# Side-chain chemistry of a minibinder against a Xanthomonadaceae NAD(P)-binding domain-containing protein

A binder at this site must cover leucines and aromatic rings while also accommodating arginines and polar loop backbone, which are costly to bury without a partner. The target is an NAD(P)-binding domain-containing protein from Xanthomonadaceae, and the starting design is a three-helix minibinder of 77 residues.

Target sequence: MSPVRRVLLAGASGLVGSEVRRQLIARADGPAVVSLLRRPRQPHPPRDLEWVADLSDPAHDDDLTASLRALAGDFDACVCALGTTIRQAGSREAFLAVDRDLVIRVATVARALGATRMVLVSSVGASAQSDNFYLRVKGETERALGELGFERLDLMRPGLLLGERSEKRPAEQWGQRLAPLANPLLRGPLRRYRAIAAADVAAAAVAVLAQGEGGRHVHENAGLMALARA

Starting binder sequence: MERREELQRLFPELKEAIEELSKHDPDDAAELYLLVAALEAVVEFRPDDISDDTLDELIQFVREVLKDVEERARERR

Folding the sequences together gives this model.
Amino acid sequence: MSPVRRVLLAGASGLVGSEVRRQLIARADGPAVVSLLRRPRQPHPPRDLEWVADLSDPAHDDDLTASLRALAGDFDACVCALGTTIRQAGSREAFLAVDRDLVIRVATVARALGATRMVLVSSVGASAQSDNFYLRVKGETERALGELGFERLDLMRPGLLLGERSEKRPAEQWGQRLAPLANPLLRGPLRRYRAIAAADVAAAAVAVLAQGEGGRHVHENAGLMALARA
Amino acid sequence: MERREELQRLFPELKEAIEELSKHDPDDAAELYLLVAALEAVVEFRPDDISDDTLDELIQFVREVLKDVEERARERR
């Protein structure tokens, strides 16, 4: 597969996405990055562009492909970490709008702009057949992305994400309390349920952009850690 | 062991409470579902690796989470 020269990044303000952006920008030989943001961030070097819009606003939906092409041209890859963004959904419908519908829309736009690679931050246990609403949404999203014709699809299925946020949810605080009790027991195949640093997930997402084998690739905690250390 | 069975009886209760919370705070509920899935996997596939002291700590932990989630599920916004 061709080298990645330009990346569309969704969820750049989130736990994983902010690390992906930081790591891509830090590389001297790294790609140009266009980040889809709801609010502006402090500018970085010219190969770190921002597209600022309310992506949930229907008034902007029809023009997104045209606007991104005008701003930056075509893309080689899309990295989507929207599910790690701090937000106040307030309802299941609002959650679906971001974690499924917007992810699919961004991937569709990236594909229309020439991207042949897609990286999605999903979750351990993602399955369209899950009784767990959250895991079902992740699984449905994974399936939908698999139908968009990317030459390479990387599905990152981390366990519980650890990292610094400006505001921590109660569940994140509970997870931090659980980790010392549970992690020693999460061995072998159960490693996929361990808590994992958002920076390590991001490093894995960056690493797969350099890999050449096409097809669908699923990465759980052990594979993510191996990629991050490479 | 009776401790393991007690913990396993708490999982459905916690999942029910998370389901109610998800109607108003789906983002936090999503992370709580992952926490429960990890605990269920440990109890299901590593039962002999868990000491009684650790089981007692896990039971206490789950009961604290359950209380917090149930209180927040009743909260109105």

All structures and all changes in binding are computational predictions, and none has been checked by experiment. Each mutant is compared with the parent sequence, meaning the best design up to that point. Mutations are always in the binder, and all target residues discussed are numbered 87 or higher.

## F61M

F61M leaves predicted binding about the same and is not retained. In helix 3, F61 lies against target W174, R177 and L178. Methionine keeps the latter two but loses W174, and binder L39 parts from L178. A flexible hydrophobic chain appears to be an adequate substitute for the ring.

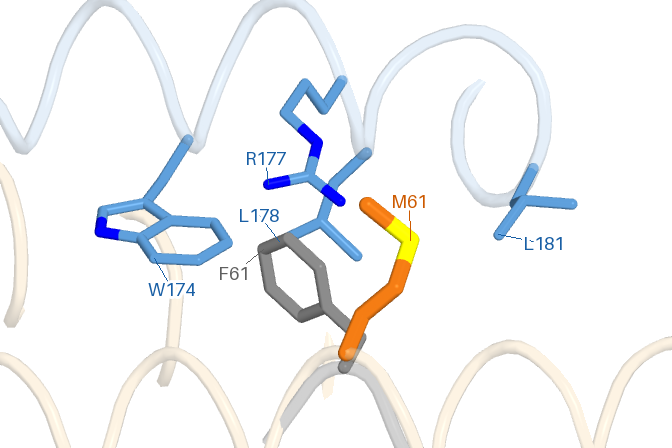
F61M, with the old side chain in gray, the new one in orange and target W174, R177, L178 and L181 in blue. The close-ups each come from a single predicted structure, whose polar contacts are dashed; a bond that most other predictions lack is treated as absent in the text.

## E64I

E64I is predicted to impair binding, so glutamate stays. This helix 3 residue touches target W174 and forms a salt bridge with R177. Isoleucine preserves the tryptophan contact but cannot pair with arginine, which suggests that the charge is the useful feature.

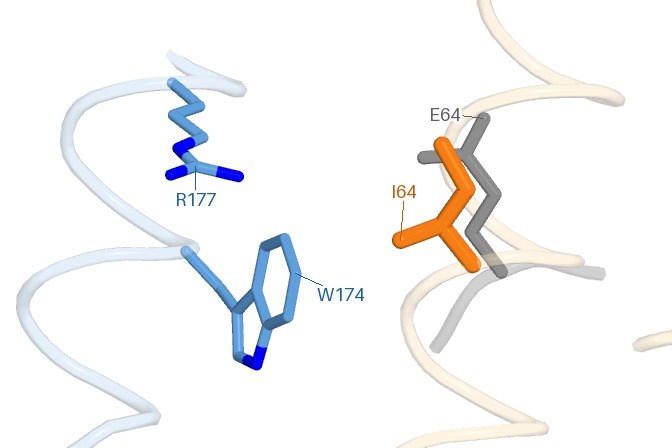
E64I beside target W174 and R177.

## D49E

D49E is expected to help, and this mutant becomes the parent sequence. Either acid, placed in the loop between helices 2 and 3, forms a salt bridge with target R187. Elsewhere, binder E31 gains packing against R169. The extra methylene may let the loop's charge pair adopt a better geometry, although the contacts alone do not establish this.

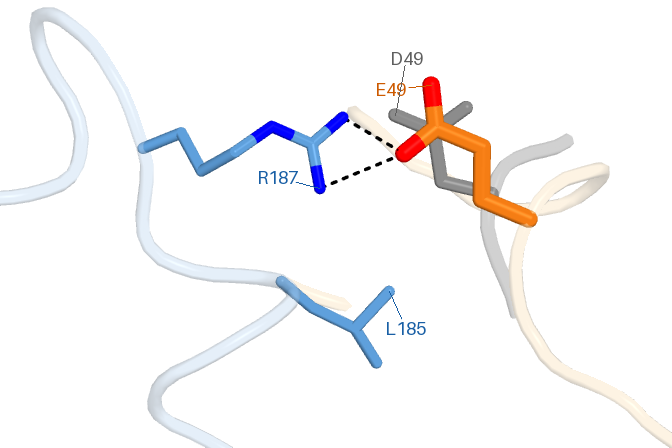
D49E near target L185 and R187.

## R46Y

The R46Y mutant ranks worse and is set aside. Loop residue R46 hydrogen bonds to the backbone of target R187, despite their like charges, and touches L190. Tyrosine keeps both interactions, removes the repulsion and adds packing against L185 and R187. These local changes do not explain the result; the cost may lie elsewhere, as binder E31 loses packing against R169 and A37 against Y193.

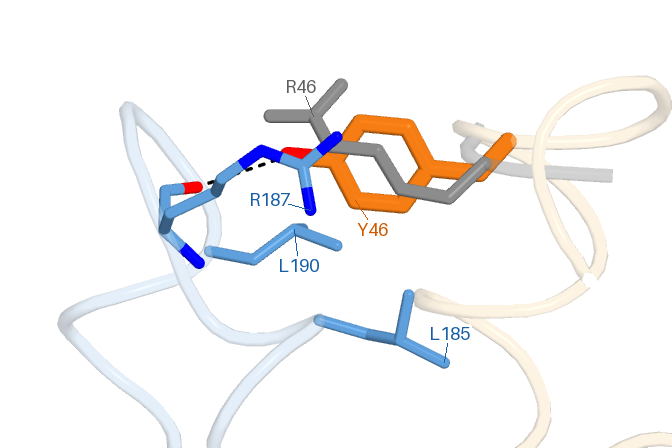
R46Y among target L185, R187 and L190.

## D27V

D27V ranks level with the parent sequence and is not adopted. Early in helix 2, D27 forms a salt bridge with target R87 and a hydrogen bond to the A89 backbone, but sits near the acidic D99. Valine exchanges these for contact with F95, while binder D28 and L35 also lose contacts. Nonpolar packing and relief of repulsion plausibly offset the losses.

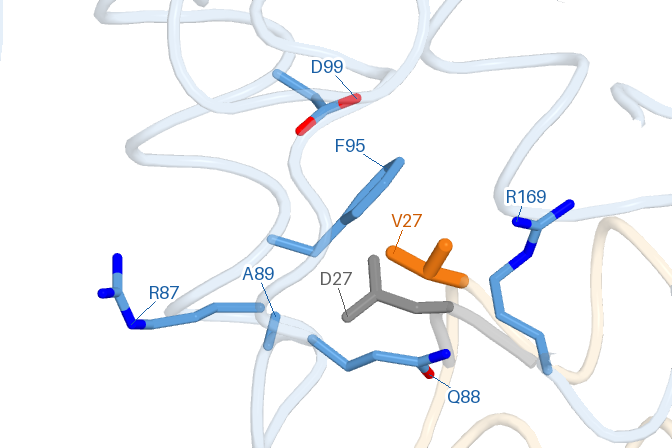
D27V with target R87, A89, F95 and D99.

## E19S/A41L

E19S/A41L is expected to be a far weaker binder and is dropped. In helix 1, serine gives up the E19 salt bridge to target R92, and the hydrogen bond from binder S22 to that arginine also disappears. In helix 2, leucine meets Y193 as alanine does. Releasing R92 is a likely cause, but a penalty from the bulkier leucine cannot be excluded.

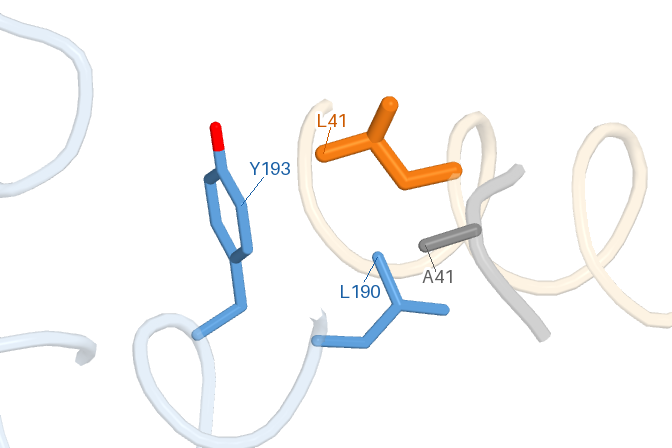
A41L next to target L190 and Y193.

## A30G/V65G

A30G/V65G is predicted to improve binding, and both mutations join D49E in the parent sequence. A30 in helix 2 rests against target Y134, and V65 in helix 3 against W174; the glycines scarcely reach either ring. Meanwhile, binder L14 meets W174 and E19 gains backbone-mediated hydrogen bonds with R92 and F133, although D27 loses its R87 salt bridge and D28 its hold on A171.

Glycine usually destabilizes a helix, but removing bulk here may let the binder settle differently against the target. Neither mutation can be credited separately.

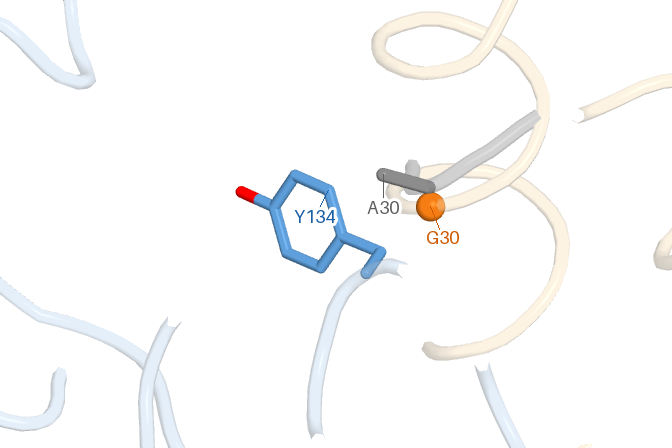
A30G facing target Y134.

## V42I/R46Y

No clear change in binding is predicted for V42I/R46Y, and neither mutation is kept. Isoleucine in helix 2 adds target A182 to valine's contacts with L185 and L186, while tyrosine again preserves the hydrogen bond to the R187 backbone. The added packing might compensate for R46Y, which alone ranks worse, but the parent sequence also differs between the two comparisons.

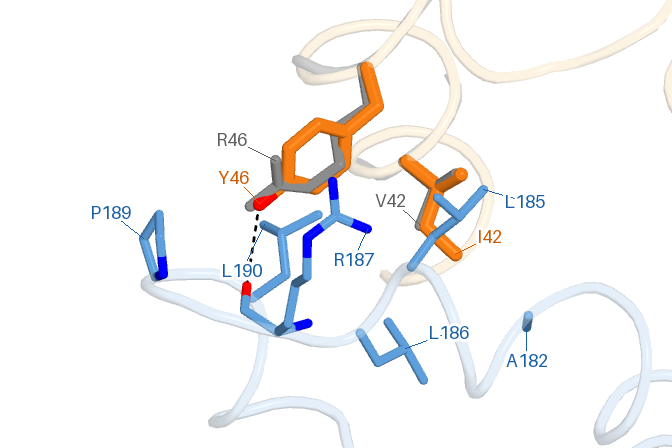
V42I/R46Y with target A182, L185, L186, R187, P189 and L190.

## K23L

K23L is expected to be neutral, and lysine remains. This helix 1 residue only grazes target G90, S91 and R92. Leucine makes fuller contact with R92 and binder E31 gains A171, but L34 loses V124, an exchange with no apparent net benefit.

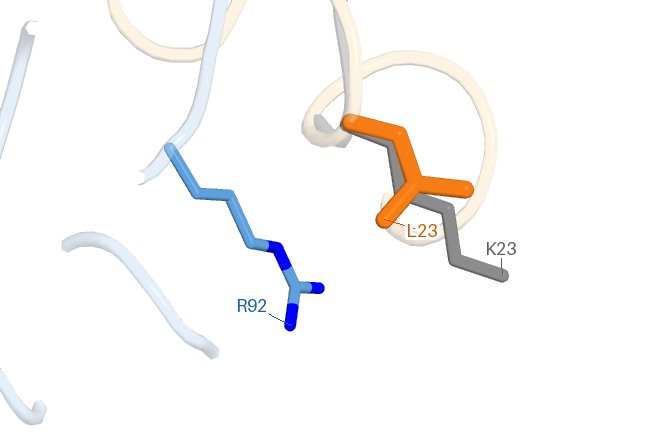
K23L alongside target R92.

## D28I/T54I

The D28I/T54I mutant ranks about the same, leaving the parent sequence unchanged. In helix 2, I28 replaces a hydrogen bond to target Q88 with packing and still touches P170. In helix 3, T54 contacts L181, whereas I54 finds no stable partner. Greater hydrophobicity does not ensure more contact, though opposing effects could be hidden within this pair.

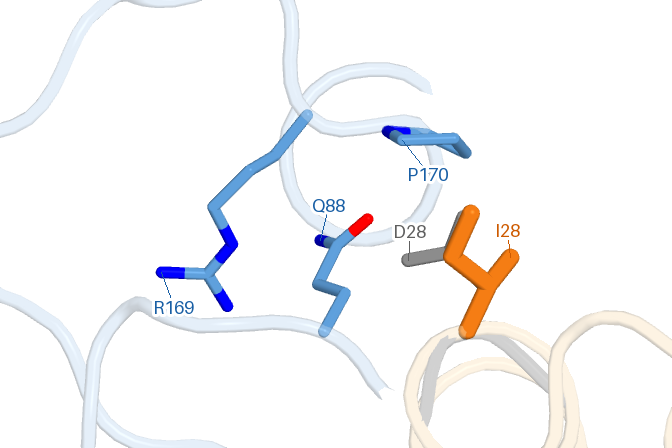
D28I near target Q88, R169 and P170.

## E19R/F61L

E19R/F61L is expected to hurt and is not carried forward. Arginine at position 19 puts a positive charge near target R92 and forfeits glutamate's salt bridge, hydrogen bonds and N132 contact. L61 still lies against R177 and L178, but trades ring packing with W174 for a backbone hydrogen bond. Since F61M is tolerated, the charge reversal is the likelier cause, although it is not tested alone.

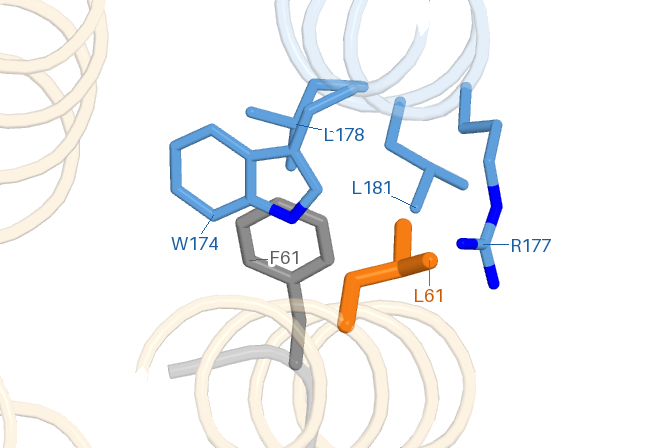
F61L with target W174, R177, L178 and L181.

## Y33H

Y33H ranks worse, so tyrosine is retained in helix 2. Both rings contact target N132 and L135, and histidine even adds a hydrogen bond to N132. The contacts do not account for the outcome. One possibility is that the new bond fails to repay the cost of removing water from a smaller, more polar ring.

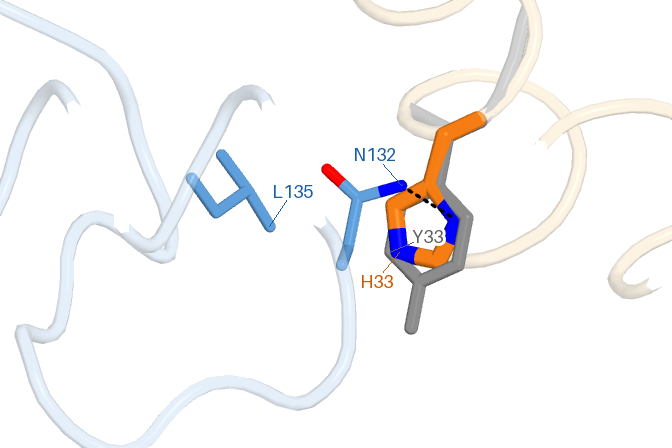
Y33H beside target N132 and L135.

## P26E/D28L

P26E/D28L is predicted to impair binding severely and is discarded. At the start of helix 2, P26 nestles among target A89, S91, F95 and F133. Glutamate gains an R92 salt bridge and hydrogen bonds with the G90 and Y134 backbones, but leaves A89 and S91. Binder E19 loses its hydrogen bonds, and L28 cannot make aspartate's bond to Q88. The new polar interactions may disturb an existing fit, though the two mutations are not separated.

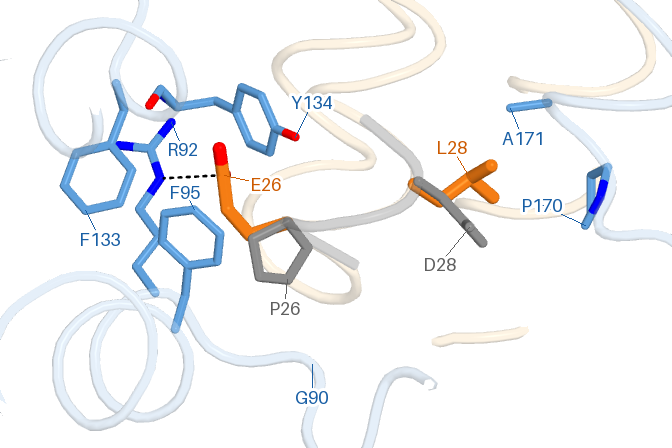
P26E/D28L with target G90, R92, F95, F133, Y134 and P170.

## P26Q

P26Q is expected to give a weaker binder, and proline stays. Glutamine still reaches target F95 and F133 and adds a main-chain hydrogen bond with G90, but contact with A89 and S91 is lost, as is the bond from binder D28 to Q88. This single mutation suggests that proline's compact shape or rigid backbone is worth more than the added bond.

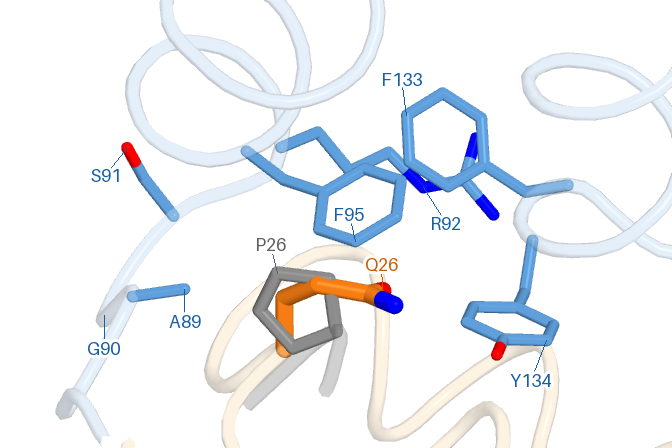
P26Q among target A89, G90, S91, F95 and F133.

## P26Y

The P26Y mutant ranks far worse and is not kept. Tyrosine also makes the main-chain bond with target G90 and retains S91, F95 and F133, but loses A89. Neighboring binder D27 parts from Q88, A89 and F95. The large ring probably pushes this end of the helix out of its close fit.

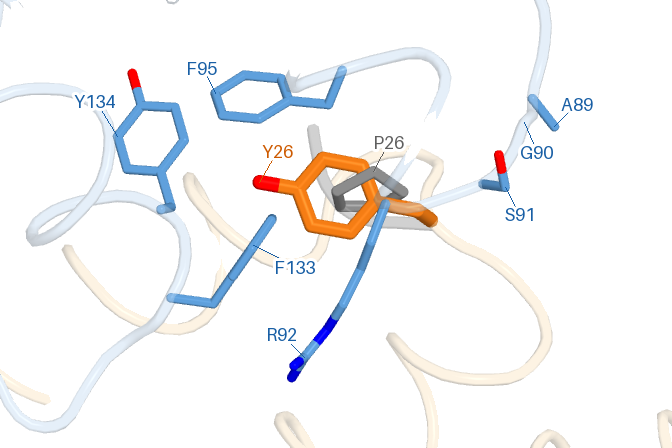
P26Y among target A89, G90, S91, F95 and F133.

## S22M/P26A

S22M/P26A is expected to hurt greatly, and the parent sequence stands. In helix 1, methionine trades serine's hydrogen bond to target R92 for contact with N132, F133 and Y134, while binder E19 loses its salt bridge and hydrogen bonds. Alanine keeps F95 and F133 but misses A89 and S91. Both disruption around R92 and removal of proline may contribute.

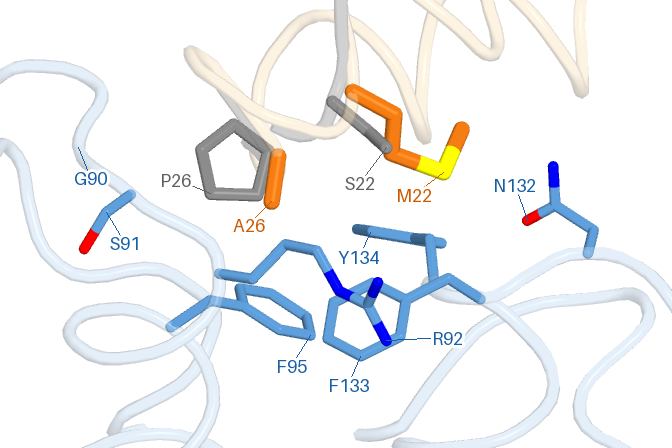
S22M/P26A with target S91, R92, F95, N132, F133 and Y134.

## E31Y

E31Y is predicted to impair binding and is not adopted. From helix 2, E31 forms salt bridges with target R165 and R169. Tyrosine keeps the contact with L160 and reaches A171 and E172, but pairs with neither arginine. Aromatic packing seems a poor replacement for charge complementarity here.

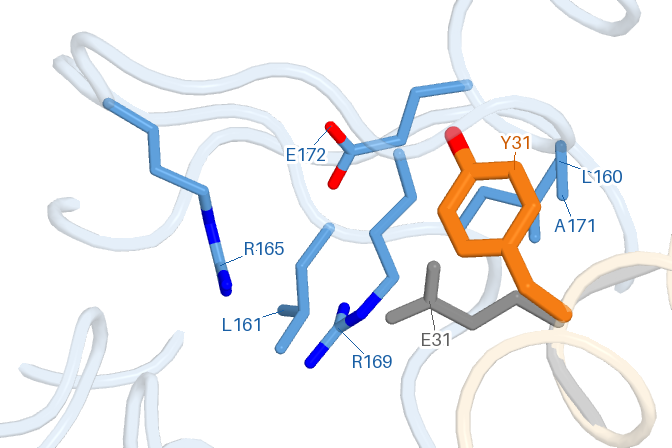
E31Y near target L160, R165, R169, A171 and E172.

## The resulting design and what the predictions favor

The best design is D49E/A30G/V65G. It ranks far better than the starting sequence, and its interface is predicted with confidence.

Final binder sequence: MERREELQRLFPELKEAIEELSKHDPDDAGELYLLVAALEAVVEFRPDEISDDTLDELIQFVREGLKDVEERARERR

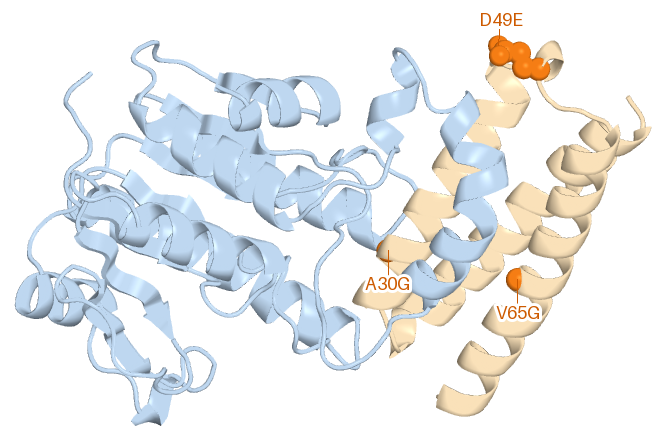
The whole final complex, with the target in pale blue, the binder in pale orange and side chains that differ from the start as orange spheres.

The predictions favor a hydrophobic face bordered by acids that meet the target's arginines. Binder L14, L32, L35, L39, F61 and V69 cover the region around target W174 and L178, while V42, I50 and L58 extend the coverage over L181, L185 and L186. Most of these roles rest on the modelled structure alone; position 61 also accepts methionine. Glutamate is favored at binder position 31 for R165 and R169, at 49 for R187 and at 64 for R177. Paired mutations suggest a similar need for E19, with the small, polar S22, at R92.

Shape matters alongside charge. The predictions prefer proline at binder position 26 to every replacement tried, tyrosine to histidine at 33, and arginine to a lone tyrosine substitution at 46. Glycines at 30 and 65 are favored as a pair, facing target Y134 and W174. Added hydrophobicity at 23, 27, 28 and 54 brings no predicted gain in the mutants examined. The changes to avoid are those that remove the glutamate partners of the target's arginines, or that gain a hydrogen bond at the expense of a side chain that already fits.